Target, the bacterial phosphoribosylformylglycinamidine synthase subunit PurQ: MSQPRALVLRAAGTNCERETAWTLEQAGAEAEILHVNELLGDPDRLLLFHLLAIPGGFSYGDDLGSGVVFANQLRTRLKTQIEKFIESGKLMLGICNGFQVLLRAGLLTGRDVFDDPPRATLAWNMSGRYEDRWVDLRIVSEKTPFVSGRKVVSYPVAHAEGRFVAPDDVLDELEQDQQVVFQYVDAGGRPTQDYPANPNGASRAIAGICSKTGQVLGLMPHPERNIRPFHHPEWTRKRDLPAEASAKAGDGFELFQNAVRRAGQLVS

Starting binder, a nanobody (VHH): QVQLVESGGGLVQAGGSLRLSCAASGFTYPILTMAWYRQAPGKEREWVAAINVENGATKYADSVKGRFTISRDNAKNTVYLQMNSLKPEDTAVYYCYVKTYGDYWGQGTQVTVSA

Modelled complex:
Amino acid sequence: MSQPRALVLRAAGTNCERETAWTLEQAGAEAEILHVNELLGDPDRLLLFHLLAIPGGFSYGDDLGSGVVFANQLRTRLKTQIEKFIESGKLMLGICNGFQVLLRAGLLTGRDVFDDPPRATLAWNMSGRYEDRWVDLRIVSEKTPFVSGRKVVSYPVAHAEGRFVAPDDVLDELEQDQQVVFQYVDAGGRPTQDYPANPNGASRAIAGICSKTGQVLGLMPHPERNIRPFHHPEWTRKRDLPAEASAKAGDGFELFQNAVRRAGQLVS
Amino acid sequence: QVQLVESGGGLVQAGGSLRLSCAASGFTYPILTMAWYRQAPGKEREWVAAINVENGATKYADSVKGRFTISRDNAKNTVYLQMNSLKPEDTAVYYCYVKTYGDYWGQGTQVTVSA
């Protein structure tokens, strides 16, 4: 497979860009980190890449600060380039704050590339706290090339504004269109609203969704922080989780492998 | 039709106080967050303070902590920014912001702090 090019796009306050780029390189991509202002200086550079990743940040208020600005830049100043990028079959990924940015830009809930106005968002955690913990997730839909197989994985979360919310009719639409990709689950693998398995109170336990074509994925948990078995806190201990869930500790890497494999098919 | 109407801006001496208010109306979706932003001449718009409509939790930018207080009146869908100990660097246009599933902005109100 030819080596695809991945763009890791950051703004002020982004702090997971190195982890994300490193993971994409381990998966076989040529990764490049740019500040969004560098891309705005030459927007057509986006079209040289096959995968765009928007990494997370950790600061309180990042969604209300640089996240609001970043999303606006995507839907206005980069609108044409993003439309061409998606129409070319290329992939977008938003992790944590990147998921917030994708939702605000309307890149996940639309019939077209952009939904205007957006119909879903990430609100403050129901607990009112910053959540820093590992969660178990069910992969519900394979509509997106970022996942393969319906299974349970474990990723860490680190956020204050991770609660997915949308009107009931939009939630129904997302389910009917197989756009719900990740759900928070309890020890039995069942979707749950119970804290701390659902760390933020997300509607219908939604931890991540894809666009209607599956080309754009947004999720709150950090798969880039579970790419090796020893990343999981229970790696060396006997677990209460189902054996197949424990065996999938470190499966965050598969998401990136799947993305790079699909993007590699575009390099011809 | 969504409307955000700011008021309470003006000219004030350093060390003084102002109270901004913003009345929100015309929303069909629940309001999730109300906030204040500001934009000084030649600078980017920056976040100042936010309040969670559902539980009343508040957040502040470091530059205003201890001096500014955000609050709201649920019955009127009105958010307030009490600004105390004002400094010349607080001079800016202050914008009301409301988050539902989208982002909504007021027209802004000028705050000028003279030395």
């Amino acid at each position: 497979m030819s080596q695809p090019r991945a763009l890791v796009l950051r703004a002020a306050g982004t702090n997971c860009e190195r982890e994300t780029a490193w993971t994409l390189e381990q998966a076989g991509a040529e990764a490049e980190i740019l500040h969004v202002n560098e891309l705005l200086g030459d927007p057509d550079r986006l079209l040289l890449f096959h995968l765009l990743a928007i990494p997370g940040g950790f600061s309180y208020g990042d969604d209300l600060g640089s996240g609001v600005v970043f999303a606006n830049q995507l839907r206005t100043r980069l609108k044409t380039q993003i439309e061409k990028f998606i129409e070319s079959g290329k992939l977008m990924l938003g992790i944590c704050n990147g998921f917030q940015v994708l939702l605000r830009a309307g890149l996940l809930t639309g019939r077209d590339v952009f939904d205007d106005p957006p119909r879903a968002t990430l609100a403050w955690n129901m607990s009112g706290r910053y959540e820093d913990r590992w969660v178990d997730l069910r992969i519900v839909s394979e509509k997106t090339p970022f996942v393969s197989g319906r299974k349970v994985v474990s990723y860490p979360v680190a956020h204050a504004e991770g609660r997915f919310v949308a009107p009931d009719d939009v939630l129904d639409e997302l389910e009917q269109d197989q756009q719900v990709v990740f759900q928070y689950v309890d020890a039995g693998g069942r979707p749950t609203q119970d804290y701390p398995a659902n760390p933020n109170g997300a509607s219908r336990a939604i931890a991540g969704i894809c666009s209607k074509t599956g080309q754009v994925l947004g999720l709150m948990p950090h798969p880039e922080r579970n790419i090796r078995p020893f990343h999981h806190p229970e790696w060396t201990r006997k677990r209460d989780l189902p054996a197949e869930a424990s065996a999938k500790a470190g499966d965050g890497f598969e998401l990136f492998q799947n993305a790079v494999r699909r993007a590699g098919q575009l390099v011809s | 039709q969504v409307q955000l109407v700011e008021s309470g801006g003006g000219l004030v001496q350093a060390g003084g106080s102002l109270r901004l208010s913003c009345a929100a109306s015309g929303f069909t979706y629940p309001i999730l967050t109300m906030a204040w932003y500001r934009q000084a001449p030649g600078k980017e718009r920056e976040w100042v303070a936010a309040i969670n409509v559902e539980n009343g939790a508040t957040k502040y930018a470091d530059s205003v902590k201890g001096r500014f207080t955000i609050s709201r009146d649920n019955a009127k869908n009105t958010v307030y920014l009490q600004m105390n100990s004002l400094k010349p660097e607080d001079t800016a246009v202050y914008y009301c912001y409301v988050k539902t599933y989208g982002d909504y902005w007021g027209q802004g109100t000028q705050v000028t702090v003279s030395a």

The modelled site on the target took in L64 and V68, R104, the stretch from R119 to W124, and R163 to P167. Nanobody residues are numbered sequentially along the chain, and all mutations are on the nanobody. Every structure and binding effect here was computed, and none was measured in a lab. Each round built on the best design so far, called the reference.

## Round 1: N52M, E54I, K99L

In CDR2, N52 lay against target W124 and E54 formed a salt bridge with target R163. In CDR3, K99 hydrogen-bonded to the target's T121 and L122 backbone, close to the like charge of R104.

Together, the mutations decreased predicted affinity. M52 and L99 still touched W124 and T121, respectively, but the salt bridge and both hydrogen bonds were gone. Losing those polar contacts probably outweighed any relief from charge repulsion.

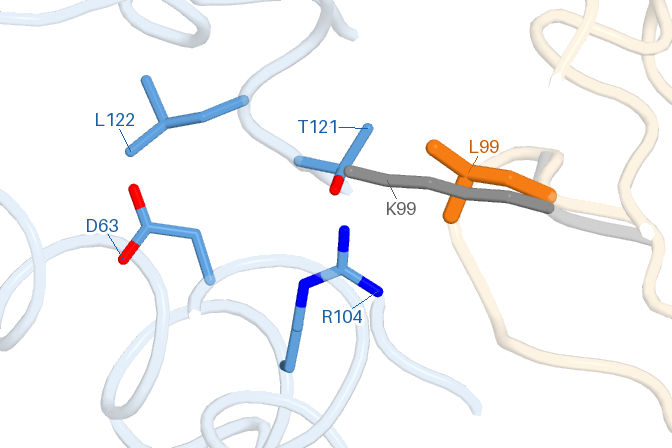
K99L beside target D63, R104, T121 and L122, with the old side chain in gray, the new one in orange and target residues in blue. Dashes in these pictures mark polar contacts in a single prediction; the text counts only contacts that most of the models share.

## Round 2: Y97V, Y101R

Both tyrosines were in CDR3. Y97 hydrogen-bonded to target R104, while Y101 nestled among target R119, A120, V165, A166 and P167.

Predicted binding after this pair was greatly reduced. The variant could not be placed on the target with confidence, so there were no new contacts to interpret. A charged arginine plausibly suited the largely nonpolar surroundings of position 101 poorly.

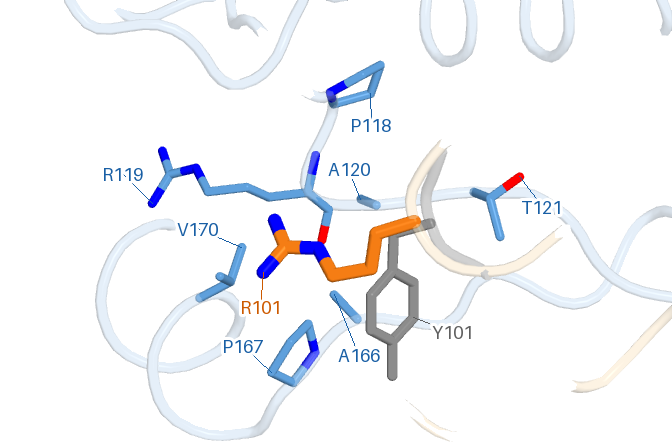
Y101R, laid onto the earlier design's pose, near target R119, A120, A166 and P167.

## Round 3: Y29D, K59R, Y97M

Y29 in CDR1 rested on target P167, K59 in CDR2 lay against target W124, and Y97 bonded to target R104.

Modelled binding strength was higher than for the starting design, and this variant became the reference. R59 kept W124, reached target Y60 and formed a salt bridge with target E161. D29 had no stable contact and M97 only grazed target L64. Arginine's broad, charged tip may have helped, but none of the three was tested alone.

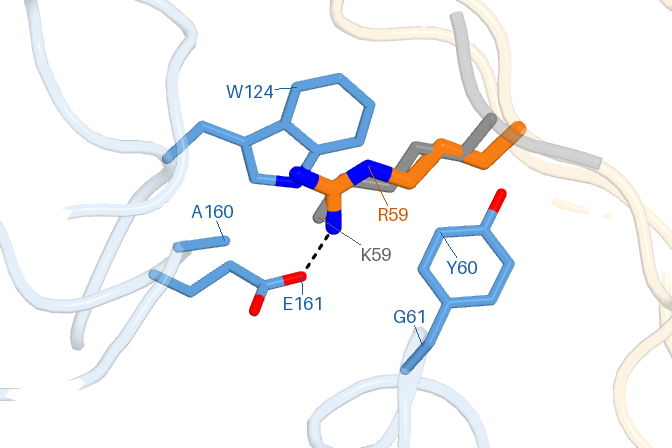
K59R with target Y60, W124 and E161.

## Round 4: N52F, G102I

N52 sat against target W124, and G102 in CDR3 just brushed target P118.

This combination badly hurt predicted binding. F52 stayed on W124 and I102 touched target P117 and P118, while R59 lost its E161 salt bridge. The contacts hardly explain so large a drop, though replacing a flexible glycine next to Y101 could have strained the loop.

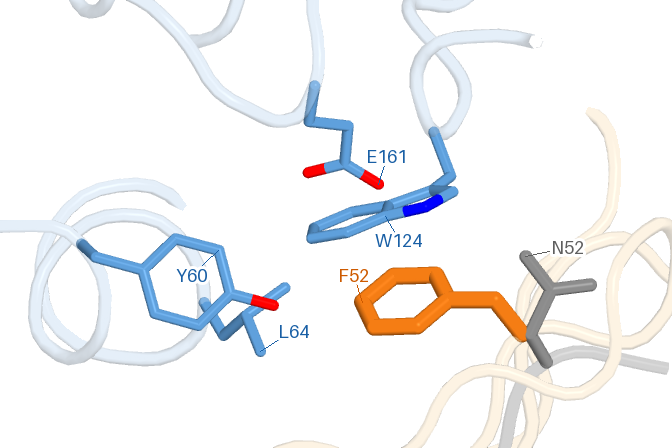
N52F with target Y60, L64, W124 and E161.

## Round 5: R59K, K99E, T100S

R59 touched target Y60, W124 and E161. K99 had its two hydrogen bonds and, in this reference, a salt bridge to target D63. Its CDR3 neighbor T100 barely reached target T121.

The variant's computed affinity fell relative to the reference. K59 lost Y60, and S100 changed little. E99 paired with R104 and kept the T121 bond, but gave up D63 and the L122 backbone. That may have mattered because a charged glutamate cannot donate a hydrogen bond as lysine does.

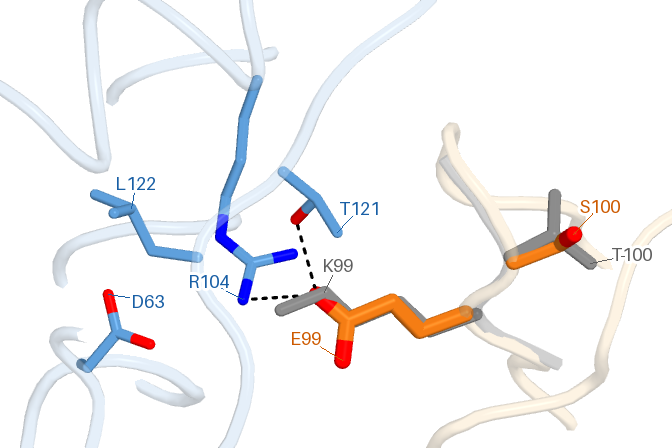
K99E and T100S near target D63, R104, T121 and L122.

## Round 6: T33R

T33 in CDR1 was in contact with target L64.

In silico, the mutation lowered affinity. R33 added contact with target W124 and a salt bridge to E161, but came close to the positive R104. Meanwhile, R59 and K99 lost their salt bridges, suggesting that another positive charge here competed with those already present.

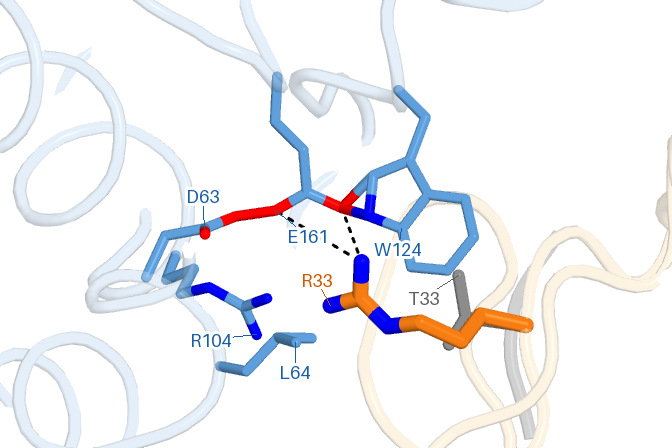
T33R among target D63, L64, R104, W124 and E161.

## Round 7: N52L, Y101F

N52 touched target W124, and Y101 lay between the target's R119–A120 and V165–P167 segments.

The two mutations sharply decreased predicted affinity. L52 kept W124, while F101 lost A120. Elsewhere, binder L32 and N55 gained contacts, but A57 left W124 and the R59 and K99 salt bridges broke. Tyrosine's hydroxyl may have helped seat the loop, though N52L could also have been responsible.

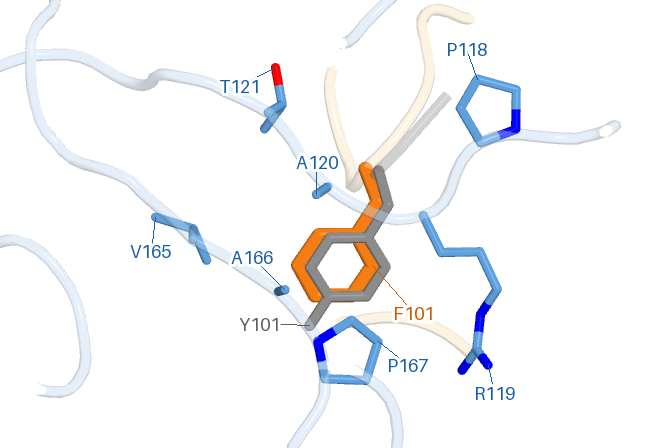
Y101F with target R119, A120, V165, A166 and P167.

## Round 8: K99I

K99 was bonded to the target's D63, T121 and L122 backbone.

Modelled binding after K99I was far weaker. I99 made none of those bonds and leaned on target L64 instead. Framework W47 lost L64, and R59 lost E161. As a lone mutation, this was good evidence that position 99 favored a hydrogen-bonding side chain.

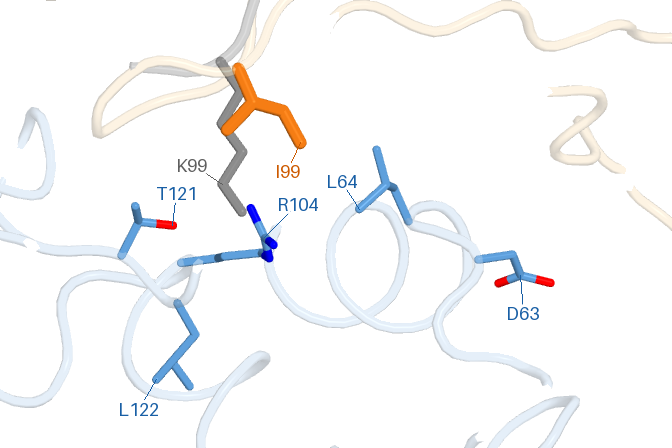
K99I near target D63, L64, R104, T121 and L122.

## Round 9: R59M, Y101W

R59 combined contact with target Y60 and W124 with a salt bridge to E161. Y101 occupied its patch beside target V165 and P167.

Computed binding strength was much lower than for the reference. M59 kept both aromatic neighbors but could not form the salt bridge, W101 lost A120, and K99 lost D63. The larger ring may have fitted poorly, but its effect could not be separated from the lost charge.

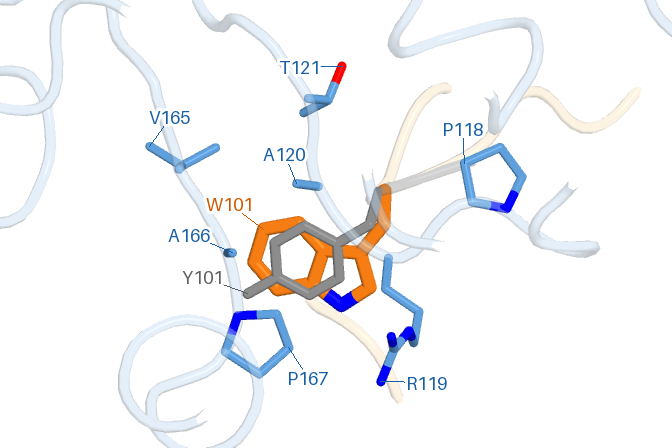
Y101W with target R119, A120, V165, A166 and P167.

## Round 10: T33Q, G102E

T33 touched target L64, while G102 made only glancing contact with target P118.

The pair hurt predicted binding. Q33 hydrogen-bonded to the target's E161 and W124 backbone, and E102 touched P117. K99 switched from D63 to E161, which R59 released. As with T33R, a longer residue at 33 may have disturbed the polar network, so new bonds brought no net gain.

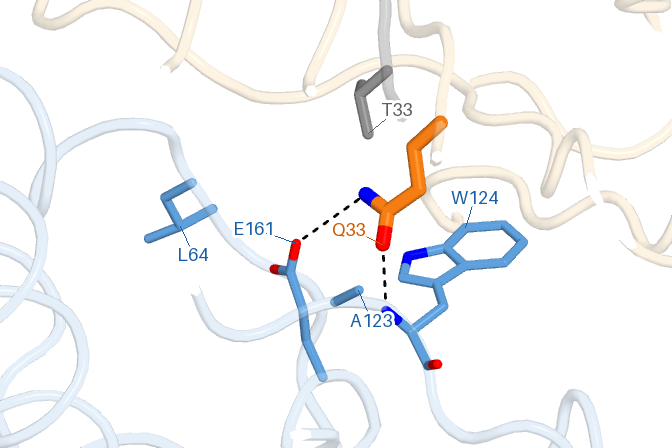
T33Q with target L64, A123, W124 and E161.

## Round 11: Y101N

Y101 spanned target R119, A120 and V165 through P167.

This variant's modelled affinity dropped far below the reference. N101 retained only R119 and P167. A short polar amide apparently could not replace the ring's broad nonpolar surface.

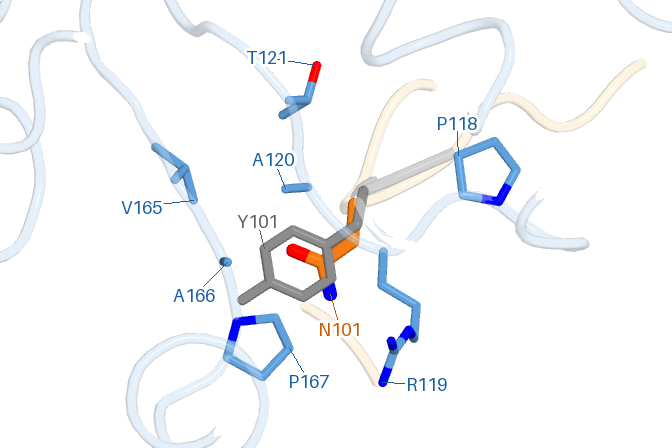
Y101N with target R119, A120, V165, A166 and P167.

## Round 12: Y101R

The same tyrosine, bridging target R119 and P167, was now changed to arginine on its own.

In silico, affinity fell steeply, and again no reliable bound pose emerged. Y101R could therefore have accounted for round 2 without Y97V. A positive charge near target R119 and nonpolar V165 was probably a poor match.

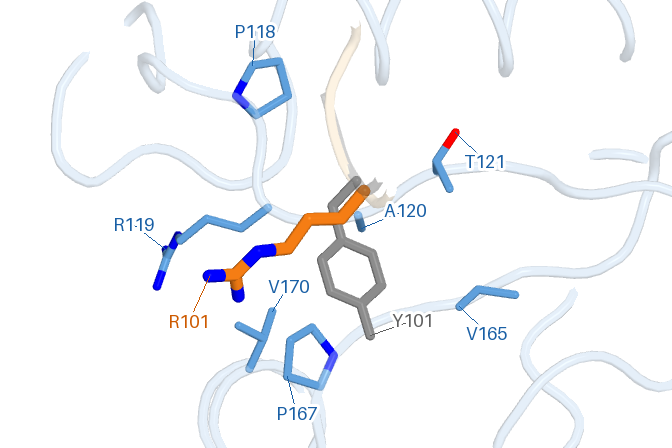
Y101R near target R119, A120, V165 and P167.

## Round 13: K99Q, Y104W

K99 bonded to target D63, T121 and L122 while sitting near the target's R104. The binder's Y104, in CDR3, had no consistent target contact.

These mutations increased predicted affinity and were carried into a new reference. Q99 preserved the T121 and L122 hydrogen bonds without a charge, and W104 reached target P117. Framework Y37 shifted from target L64 to V69, and R59 traded E161 for L64. Less repulsion from R104 and added ring packing were both plausible contributors.

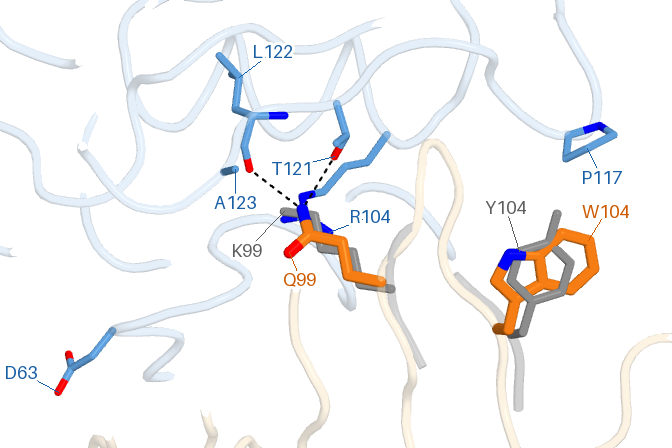
K99Q and Y104W with target D63, R104, P117, T121 and L122.

## Round 14: Y101V

In this reference, Y101 contacted target R119, V165, A166 and P167.

Predicted binding after Y101V was reduced. V101 kept all but A166, and R59 moved from L64 back to E161. Valine likely supplied some of the nonpolar contact this patch favored, but covered less of it than tyrosine.

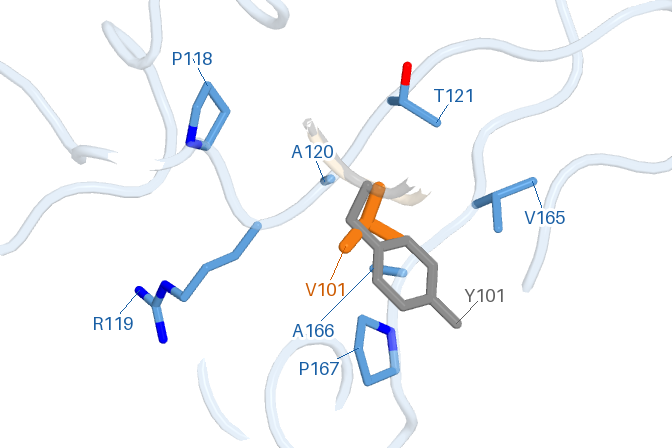
Y101V with target R119, V165, A166 and P167.

## Round 15: L32Y

L32 in CDR1 only skimmed target T121, A123 and V165.

Modelled binding strength was higher than for the reference, so the mutation was kept. Y32 settled against A123 and V165, its larger ring presumably filling space that leucine had left open.

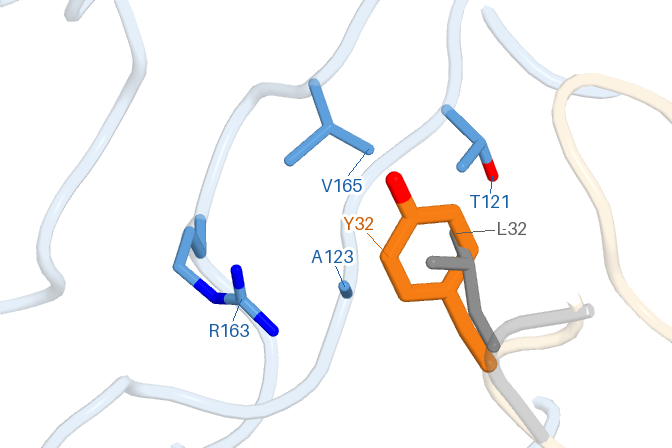
L32Y with target T121, A123, R163 and V165.

## The final design

The best design overall carried Y29D, L32Y, K59R, Y97M, K99Q and Y104W. It had a confidently modelled interface and was predicted to bind far better than the starting nanobody.

Final sequence: QVQLVESGGGLVQAGGSLRLSCAASGFTDPIYTMAWYRQAPGKEREWVAAINVENGATRYADSVKGRFTISRDNAKNTVYLQMNSLKPEDTAVYYCMVQTYGDWWGQGTQVTVSA

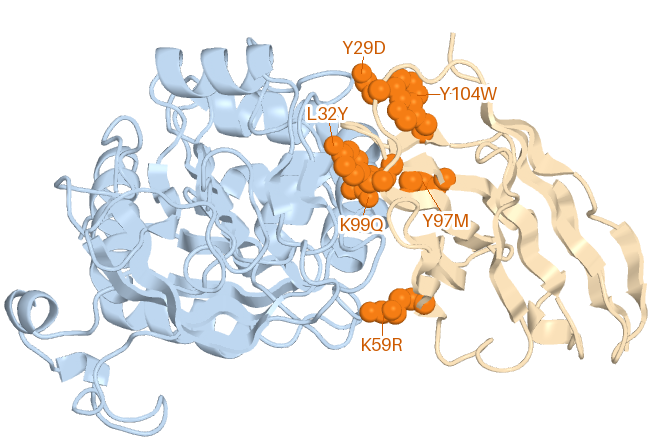
The final complex, with the target in pale blue, the binder in pale orange and side chains that differ from the start as orange spheres.

## What this target wants

The predictions favor tyrosine at binder position 101, across target R119 and V165–P167, and another at 32 against A123 and V165. At 99, they favor a side chain that hydrogen-bonds to both T121 and the L122 backbone, as glutamine did without bringing positive charge near R104. Arginine at 59, against target W124, and tryptophan at 104, against P117, also fit, although each arrived with other mutations. The R59 salt bridge to E161 appeared dispensable.

The final model also retained the salt bridges from binder E54 to target R163 and binder D103 to target R104. Framework Y37, W47 and W105 covered the nonpolar target residues L64, V68 and V69.

The predictions argue against replacing Y101, especially with arginine or asparagine, and against aliphatic residues at 99 or long ones at 33. Hydrophobic replacements for N52 and substitutions at G102 appeared only in combinations with weaker predicted binding, so keeping both is the cautious choice.